Q: How does a binder cover a surface that mixes oily side chains with polar groups, when burying the polar ones costs them their water? The target is an RNA polymerase alpha subunit C-terminal domain-containing protein from Bacilli, and the binder is an 88-residue helical minibinder.

Target: MLILTFEHFLTTLSKPANRALQHHGIDSFEKLAALTEKEVLNFHGVGPASLPLLTHGLAQANLSIKK

Starting binder: DGLDPGSPEARRLRRQIQAQIRFKRAVIRHRLDQGYPRTRRLARRLRRIDRAARGGMPFRRSYRRLSRLMQDILQAIPDEEAAAEAAQ

Computed backbone of the complex, before any changes:
Amino acid sequence: MLILTFEHFLTTLSKPANRALQHHGIDSFEKLAALTEKEVLNFHGVGPASLPLLTHGLAQANLSIKK
Amino acid sequence: DGLDPGSPEARRLRRQIQAQIRFKRAVIRHRLDQGYPRTRRLARRLRRIDRAARGGMPFRRSYRRLSRLMQDILQAIPDEEAAAEAAQ
């Protein structure tokens, strides 16, 4: 299967961004897609440098981040 | 039988491979921007892959090369972090 699991996706993030998503209970691509850009950037440890990974990670799961 | 090149299934698979290529490239770039040692050599490998892709390298080959580079970078980053912490 070519689709990346959410667990494997998390391992590709920086440690702070990984911890931030877990701390906020984001454990699936669907939950991540439910957040707006502003909401996810407000997570402590998630900065603008993480947006390309989040965007492309969602895109490979056929999802997109809310604006 | 194999997939017809123009079938909906073949188009869906092609889009999935392209999305994986974009994701792996984003992971590689993100890690390289963190500035760990040996980043210059790994960045050169990414530029070579990108140049070949612009020159028409097939999607499946791009997927393989980016996957290998991503694996190497993810392994190198933990080694570099562990070495830095041990030196403290």

A: It has to match both shape and chemistry. All structures and binding effects here are computed, with no experimental measurement behind them. Each design is compared with its parent, the best design so far, and mutations are always in the binder.

Q: Gln20 lies against target Leu2 and hydrogen-bonds to its backbone, while Tyr63 grazes it. Does Q20I+Y63A weaken the interaction?

A: Yes, it is predicted to weaken greatly, leaving no reliable binding arrangement. Losing the hydrogen bond or the aromatic ring could be responsible.

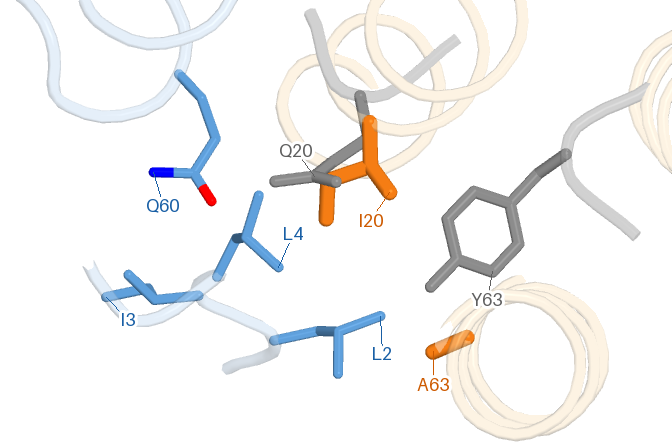
Q20I+Y63A near target Leu2, Ile3, Leu4 and Gln60, with old side chains gray, new ones orange and target residues blue. Dashes in these pictures mark polar contacts in a single prediction; the discussion ignores those that don't recur across predictions.

Q: In helix 1, Leu13 brushes target Leu2; Phe23 nestles among target Leu4, Phe9, Thr12, His56 and Gly57; and Ala26 meets target Pro52 and His56. Does L13G+F23V+A26W improve, impair or maintain binding?

A: It likely impairs it severely, with no convincing complex. Valine may underfill the pocket, tryptophan may crowd the target, and glycine may loosen the helix.

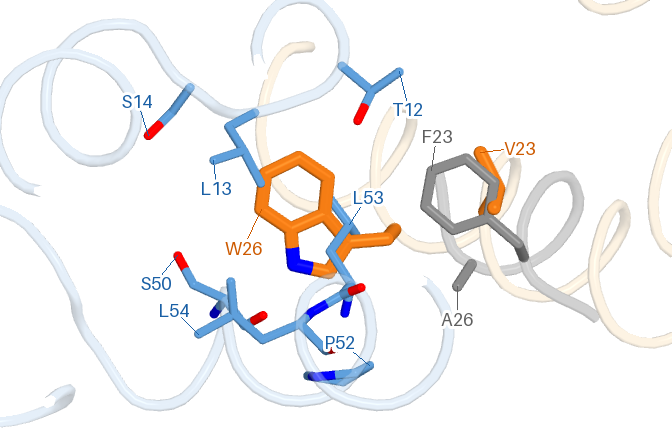
F23V+A26W overlaid on the parent's pose, near target Thr12, Pro52 and Leu53.

Q: His30 touches target Ala49 and Leu53, hydrogen-bonding to the former's backbone. True or false: F23S+H30I, which also replaces that pocket-filling ring, binds less well than the parent.

A: True, predicted binding falls sharply and the placement becomes uncertain. Small, polar serine probably suits the largely nonpolar pocket poorly, though H30I may contribute.

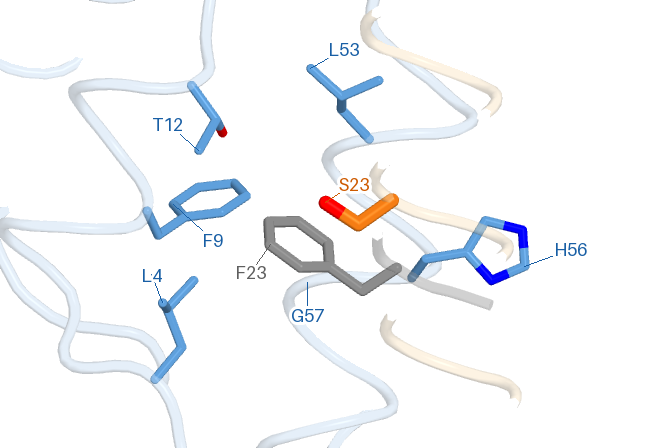
F23S overlaid on the parent's pose, among target Leu4, Phe9, Thr12 and His56.

Q: Leu13 skims target Leu2, and Leu74 in helix 3 has no lasting target contact. Is L13F+L74E an improvement?

A: No, it is predicted to be on par, so the parent stays. Neither new residue engages the target. His30 loses its contacts with target Ala49, suggesting that this hydrogen bond is dispensable.

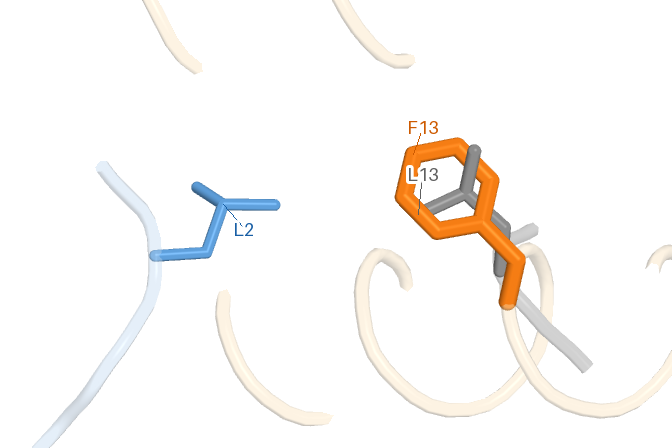
L13F beside target Leu2.

Q: Ser67, in helix 3, has no regular partner on the target. Does S67A improve complementarity?

A: Yes, modelled binding improves greatly, and this becomes the parent. Ala67 only grazes target Met1, but the binder shifts: Phe23 gains target Gln60, Val27 gains target Leu53, and Met70 gains target Leu4. Some contacts go, including His30's hydrogen bond. Alanine favors helices and is easier to bury than serine, which may allow this reseating.

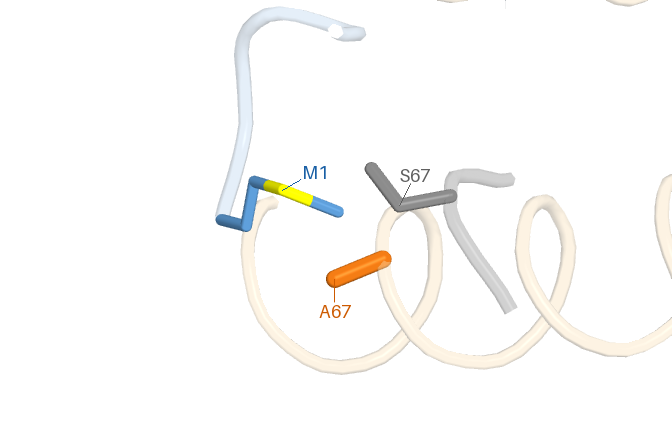
S67A beside target Met1, with the old binder overlaid on the new pose.

Q: Gln16 in helix 1, Tyr36 in a loop and Gly55 in helix 2 all lack persistent target contacts. Does Q16D+Y36A+G55R weaken the interaction?

A: No, the predicted interaction tightens, and all three carry forward. Asp16 lightly touches target Met1 and Gln60. Ala19, Phe23 and His30 gain packing on target Gln60, Thr12 and Pro52 respectively, while losses include a hydrogen bond from Gln20 to target Gln60. Replacing glycine may steady helix 2, but no single mutation can take the credit.

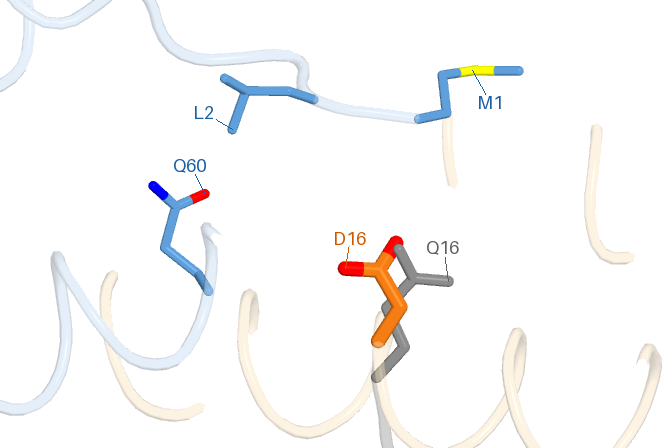
Q16D near target Met1, Leu2 and Gln60.

Q: Gln20 now just brushes target Met1 and Gln60, and Pro78 in helix 3 holds nothing on the target. What is the estimate for Q20I+P78K: better, worse or unchanged?

A: Likely much worse, with no dependable docking. This pair alone cannot show which mutation does the harm.

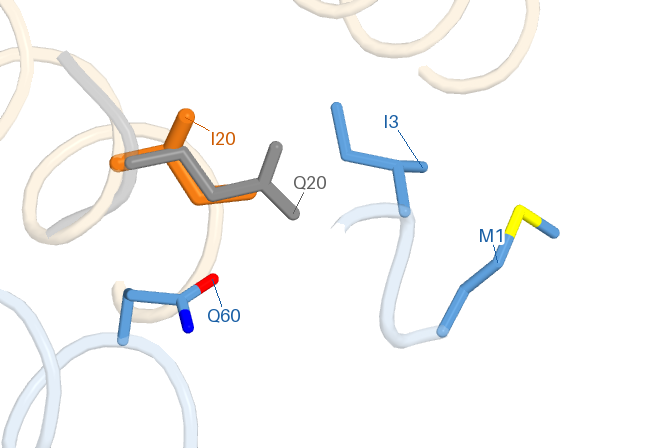
Q20I overlaid on the parent's pose, near target Met1, Ile3 and Gln60.

Q: Gln75, also in helix 3, makes no lasting target contact. True or false: Q20I+Q75A falls short of the parent.

A: True, it is expected to bind far less well, and no clear arrangement emerges. Suspicion falls on the recurring Q20I.

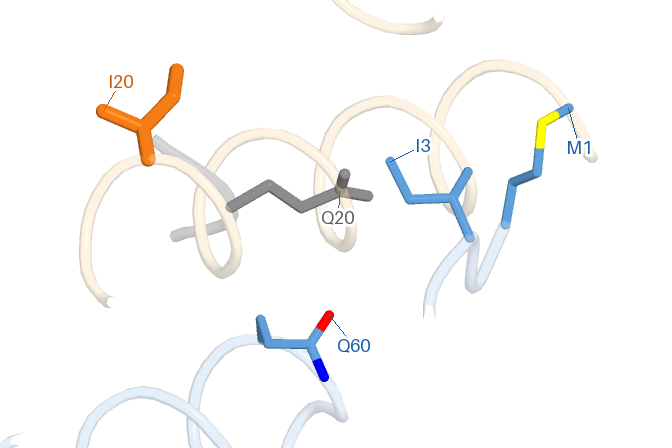
Q20I from this pair, superimposed on the parent's pose with target Met1, Ile3 and Gln60.

Q: Is Q20I alone, replacing only that lightly touching glutamine, an improvement?

A: No, it is a large predicted step backward, with no settled placement. Isoleucine here is enough to undo this parent, perhaps because its present surroundings favor a polar side chain.

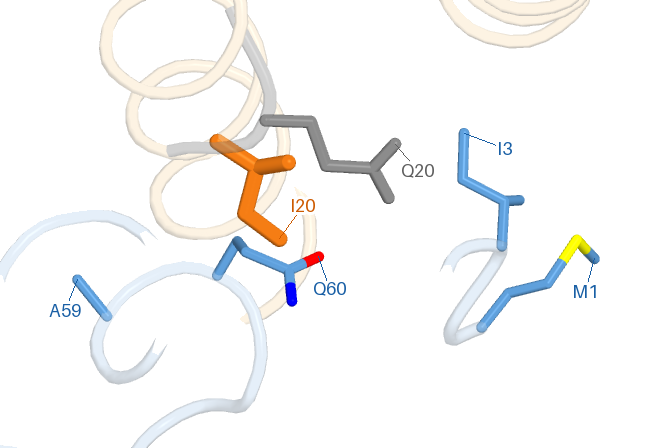
Q20I overlaid on the parent's pose, near target Met1, Ile3, Ala59 and Gln60.

Q: Arg60 in helix 3 does not consistently reach the target. Does Q20I+R60A improve the fit?

A: No, computed binding worsens greatly and the complex is ill defined. Q20I could account for that, and removing the arginine offers no rescue.

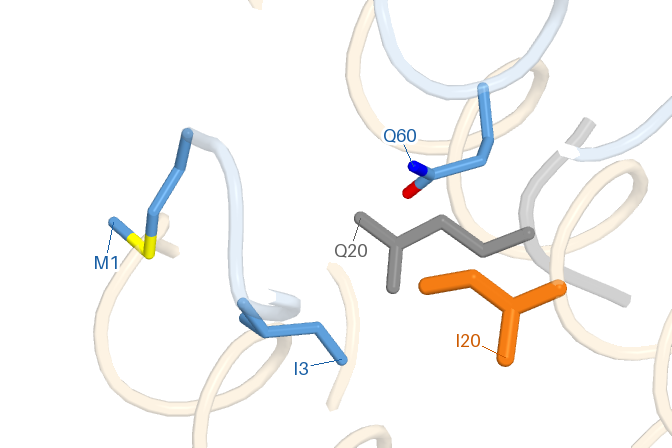
Q20I set onto the parent's pose, beside target Met1, Ile3 and Gln60.

Q: Met57, in a binder loop, also lacks a stable target partner. Does Q20I+M57E+R60A weaken the interaction?

A: Yes, heavily in the prediction, again without reliable docking. Any effect of the added negative charge is hard to read alongside Q20I.

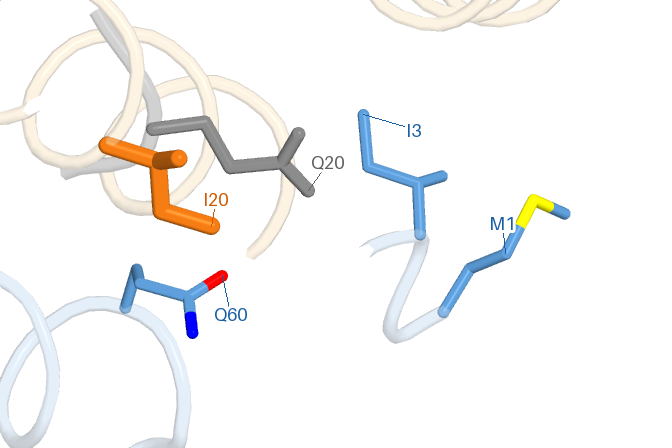
Target Met1, Ile3 and Gln60 with Q20I, overlaid on the parent's pose.

Q: Would P78K alone, at that proline with no regular target contact, improve, impair or maintain binding?

A: It likely impairs it badly, leaving the placement unresolved, so each half of Q20I+P78K is damaging separately. The contacts do not explain this; proline may bend helix 3 in a useful way.

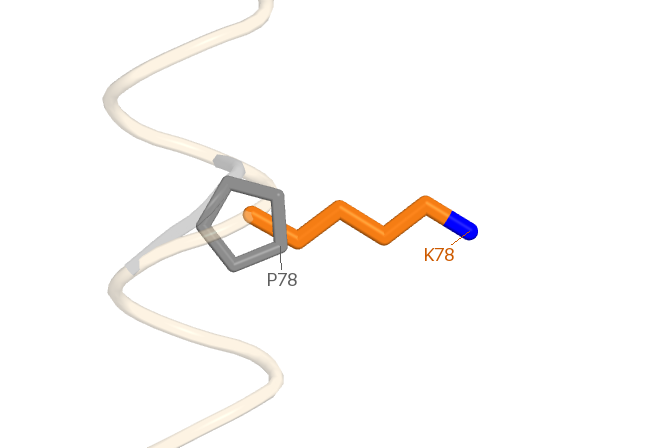
P78K overlaid on the parent's pose, with no target residue close enough to draw.

Q: Val27 in helix 1 rests on target Thr12 and Leu53, and Leu74 now meets target His8. True or false: V27Y+L74H binds less well than the parent.

A: True, by a wide predicted margin, with no trustworthy complex. Tyrosine may be too bulky for valine's space, or histidine too polar for leucine's.

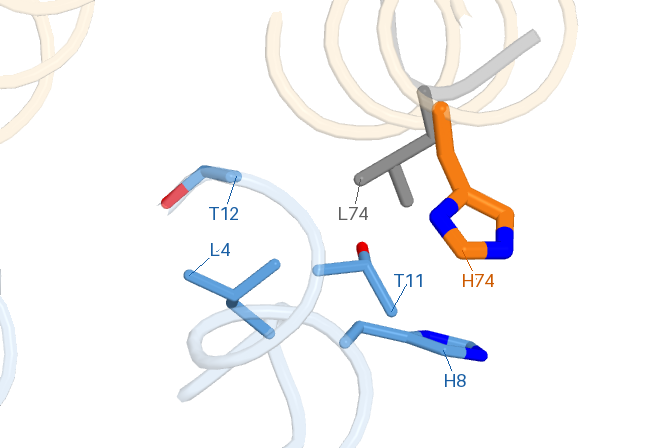
L74H overlaid on the parent's pose, near target Leu4, His8, Thr11 and Thr12.

Q: Along helix 1, Ala19 touches target Gln60 and Arg22 touches target His56. Arg31 lies against target Thr12, Leu13 and Leu53, hydrogen-bonding to the backbone of the first two. Is A19V+R22Q+R31Y an improvement?

A: No, it is modelled as a major setback, with no definite binding position. Tyrosine probably cannot reproduce arginine's hydrogen bonds, but the other mutations may also disturb packing.

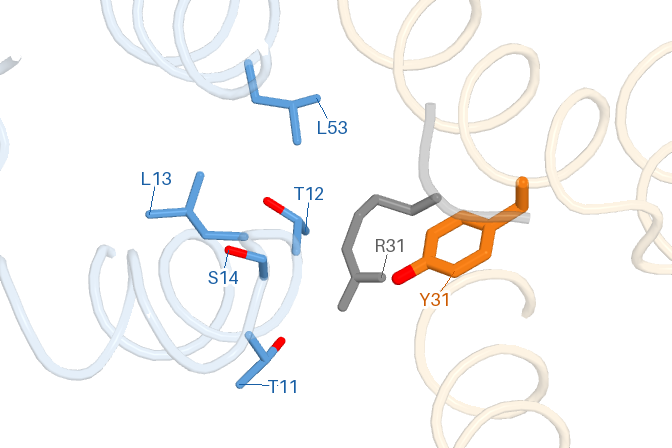
R31Y overlaid on the parent's pose, near target Thr12, Leu13 and Leu53.

Q: Gln20 grazes target Met1 and Gln60, while Lys24, a helical turn away, has no sustained target contact. Does Q20I+K24I improve complementarity?

A: Yes, predicted binding improves, making this the parent. Ile20 presses against target Met1 and Ile3, and Ile24 and Met70 also meet that Ile3. Glu81 gains target Lys15, though Arg31 loses its hydrogen bond to target Thr12. Since Q20I alone harms the same parent, K24I makes the difference, plausibly by replacing a charged neighbor and completing a nonpolar patch. K24I by itself is untested.

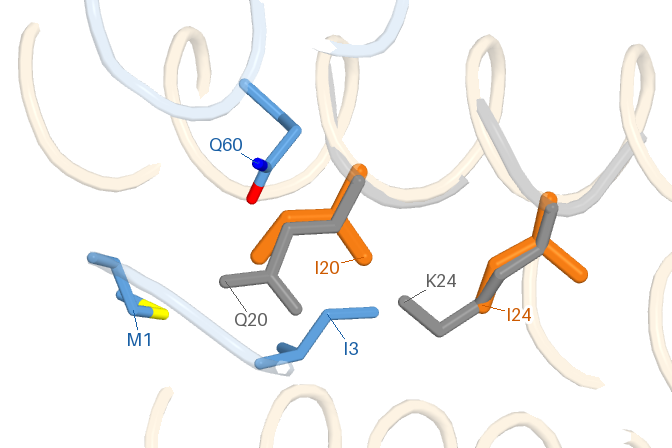
Q20I+K24I near target Met1, Ile3 and Gln60.

Q: Leu13 now brushes target Met1; Phe23 contacts target Leu4, Phe9, His56, Gly57 and Gln60; and Glu85 in helix 3 forms a salt bridge with target Lys15. Does L13M+F23I+E85R weaken the interaction?

A: Yes, the modelled interaction is far weaker and the binder sits differently. Ile23 touches target Phe9, Thr12, Leu53 and His56, while Met13 and Arg85 keep no hold on the target. Both losing the ring and reversing the charge are plausible causes.

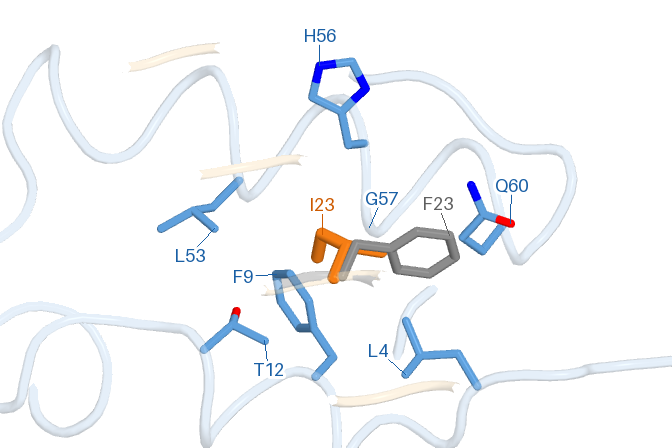
F23I among target Phe9, Thr12, Leu53 and His56, with the old binder overlaid on the new pose.

Q: Ile20 sits against target Met1 and Ile3. Should I20L improve, impair or maintain binding?

A: It likely impairs it greatly. The binder shifts, Leu20 only skims target Leu4 and Gln60, and Arg22 leaves target His56, among other rearrangements. Leucine and isoleucine are equal in size, so the position of the branch seems to matter.

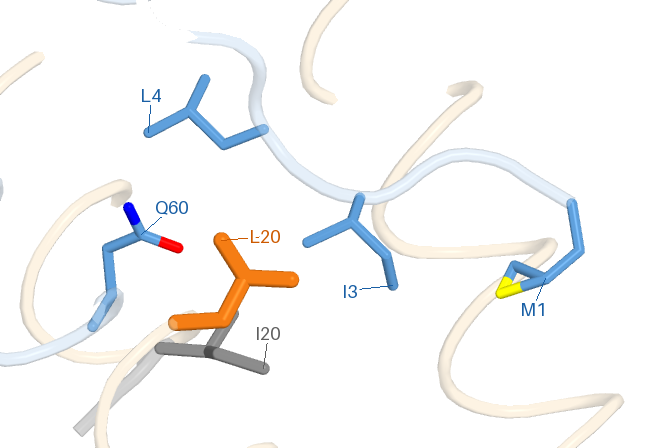
I20L near target Met1, Ile3, Leu4 and Gln60.

Q: Which design comes out best?

A: The one carrying Q16D+Q20I+K24I+Y36A+G55R+S67A. It is predicted to bind far better than the start, with a confidently modelled interface.

Final binder: DGLDPGSPEARRLRRDIQAIIRFIRAVIRHRLDQGAPRTRRLARRLRRIDRAARRGMPFRRSYRRLARLMQDILQAIPDEEAAAEAAQ

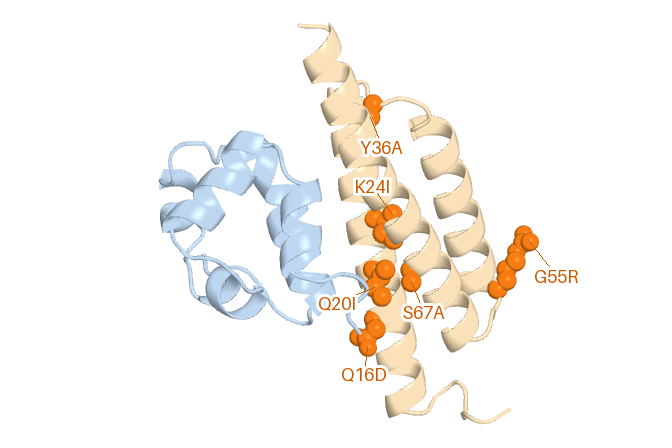
The whole final complex, with the target pale blue, the binder pale orange and side chains that differ from the start as orange spheres.

Q: What does this target want from a binder?

A: The predictions favor a closely fitted, mostly nonpolar face on helix 1. Aromatic Phe23 sits among target Leu4, Phe9 and His56, flanked by small Ala19 and Ala26, with Arg22 on target His56 and Val27 and His30 on target Leu53. Paired isoleucines at binder positions 20 and 24 cover the target's Met1 and Ile3.

On helix 3, they favor alanine at 67 and proline at 78, although neither makes much contact. Tyr63 and Met70 cover the target's N-terminal stretch, the tyrosine hydrogen-bonding to its backbone. Leu74 meets target His8, and Glu81 and Glu85 face target Lys15.

They disfavor Ile20 beside Lys24, leucine at 20 and lysine at 78. Shrinking Phe23, enlarging Ala26 or Val27, replacing Arg31 and reversing Glu85's charge also look risky, though that evidence comes only from combined mutations.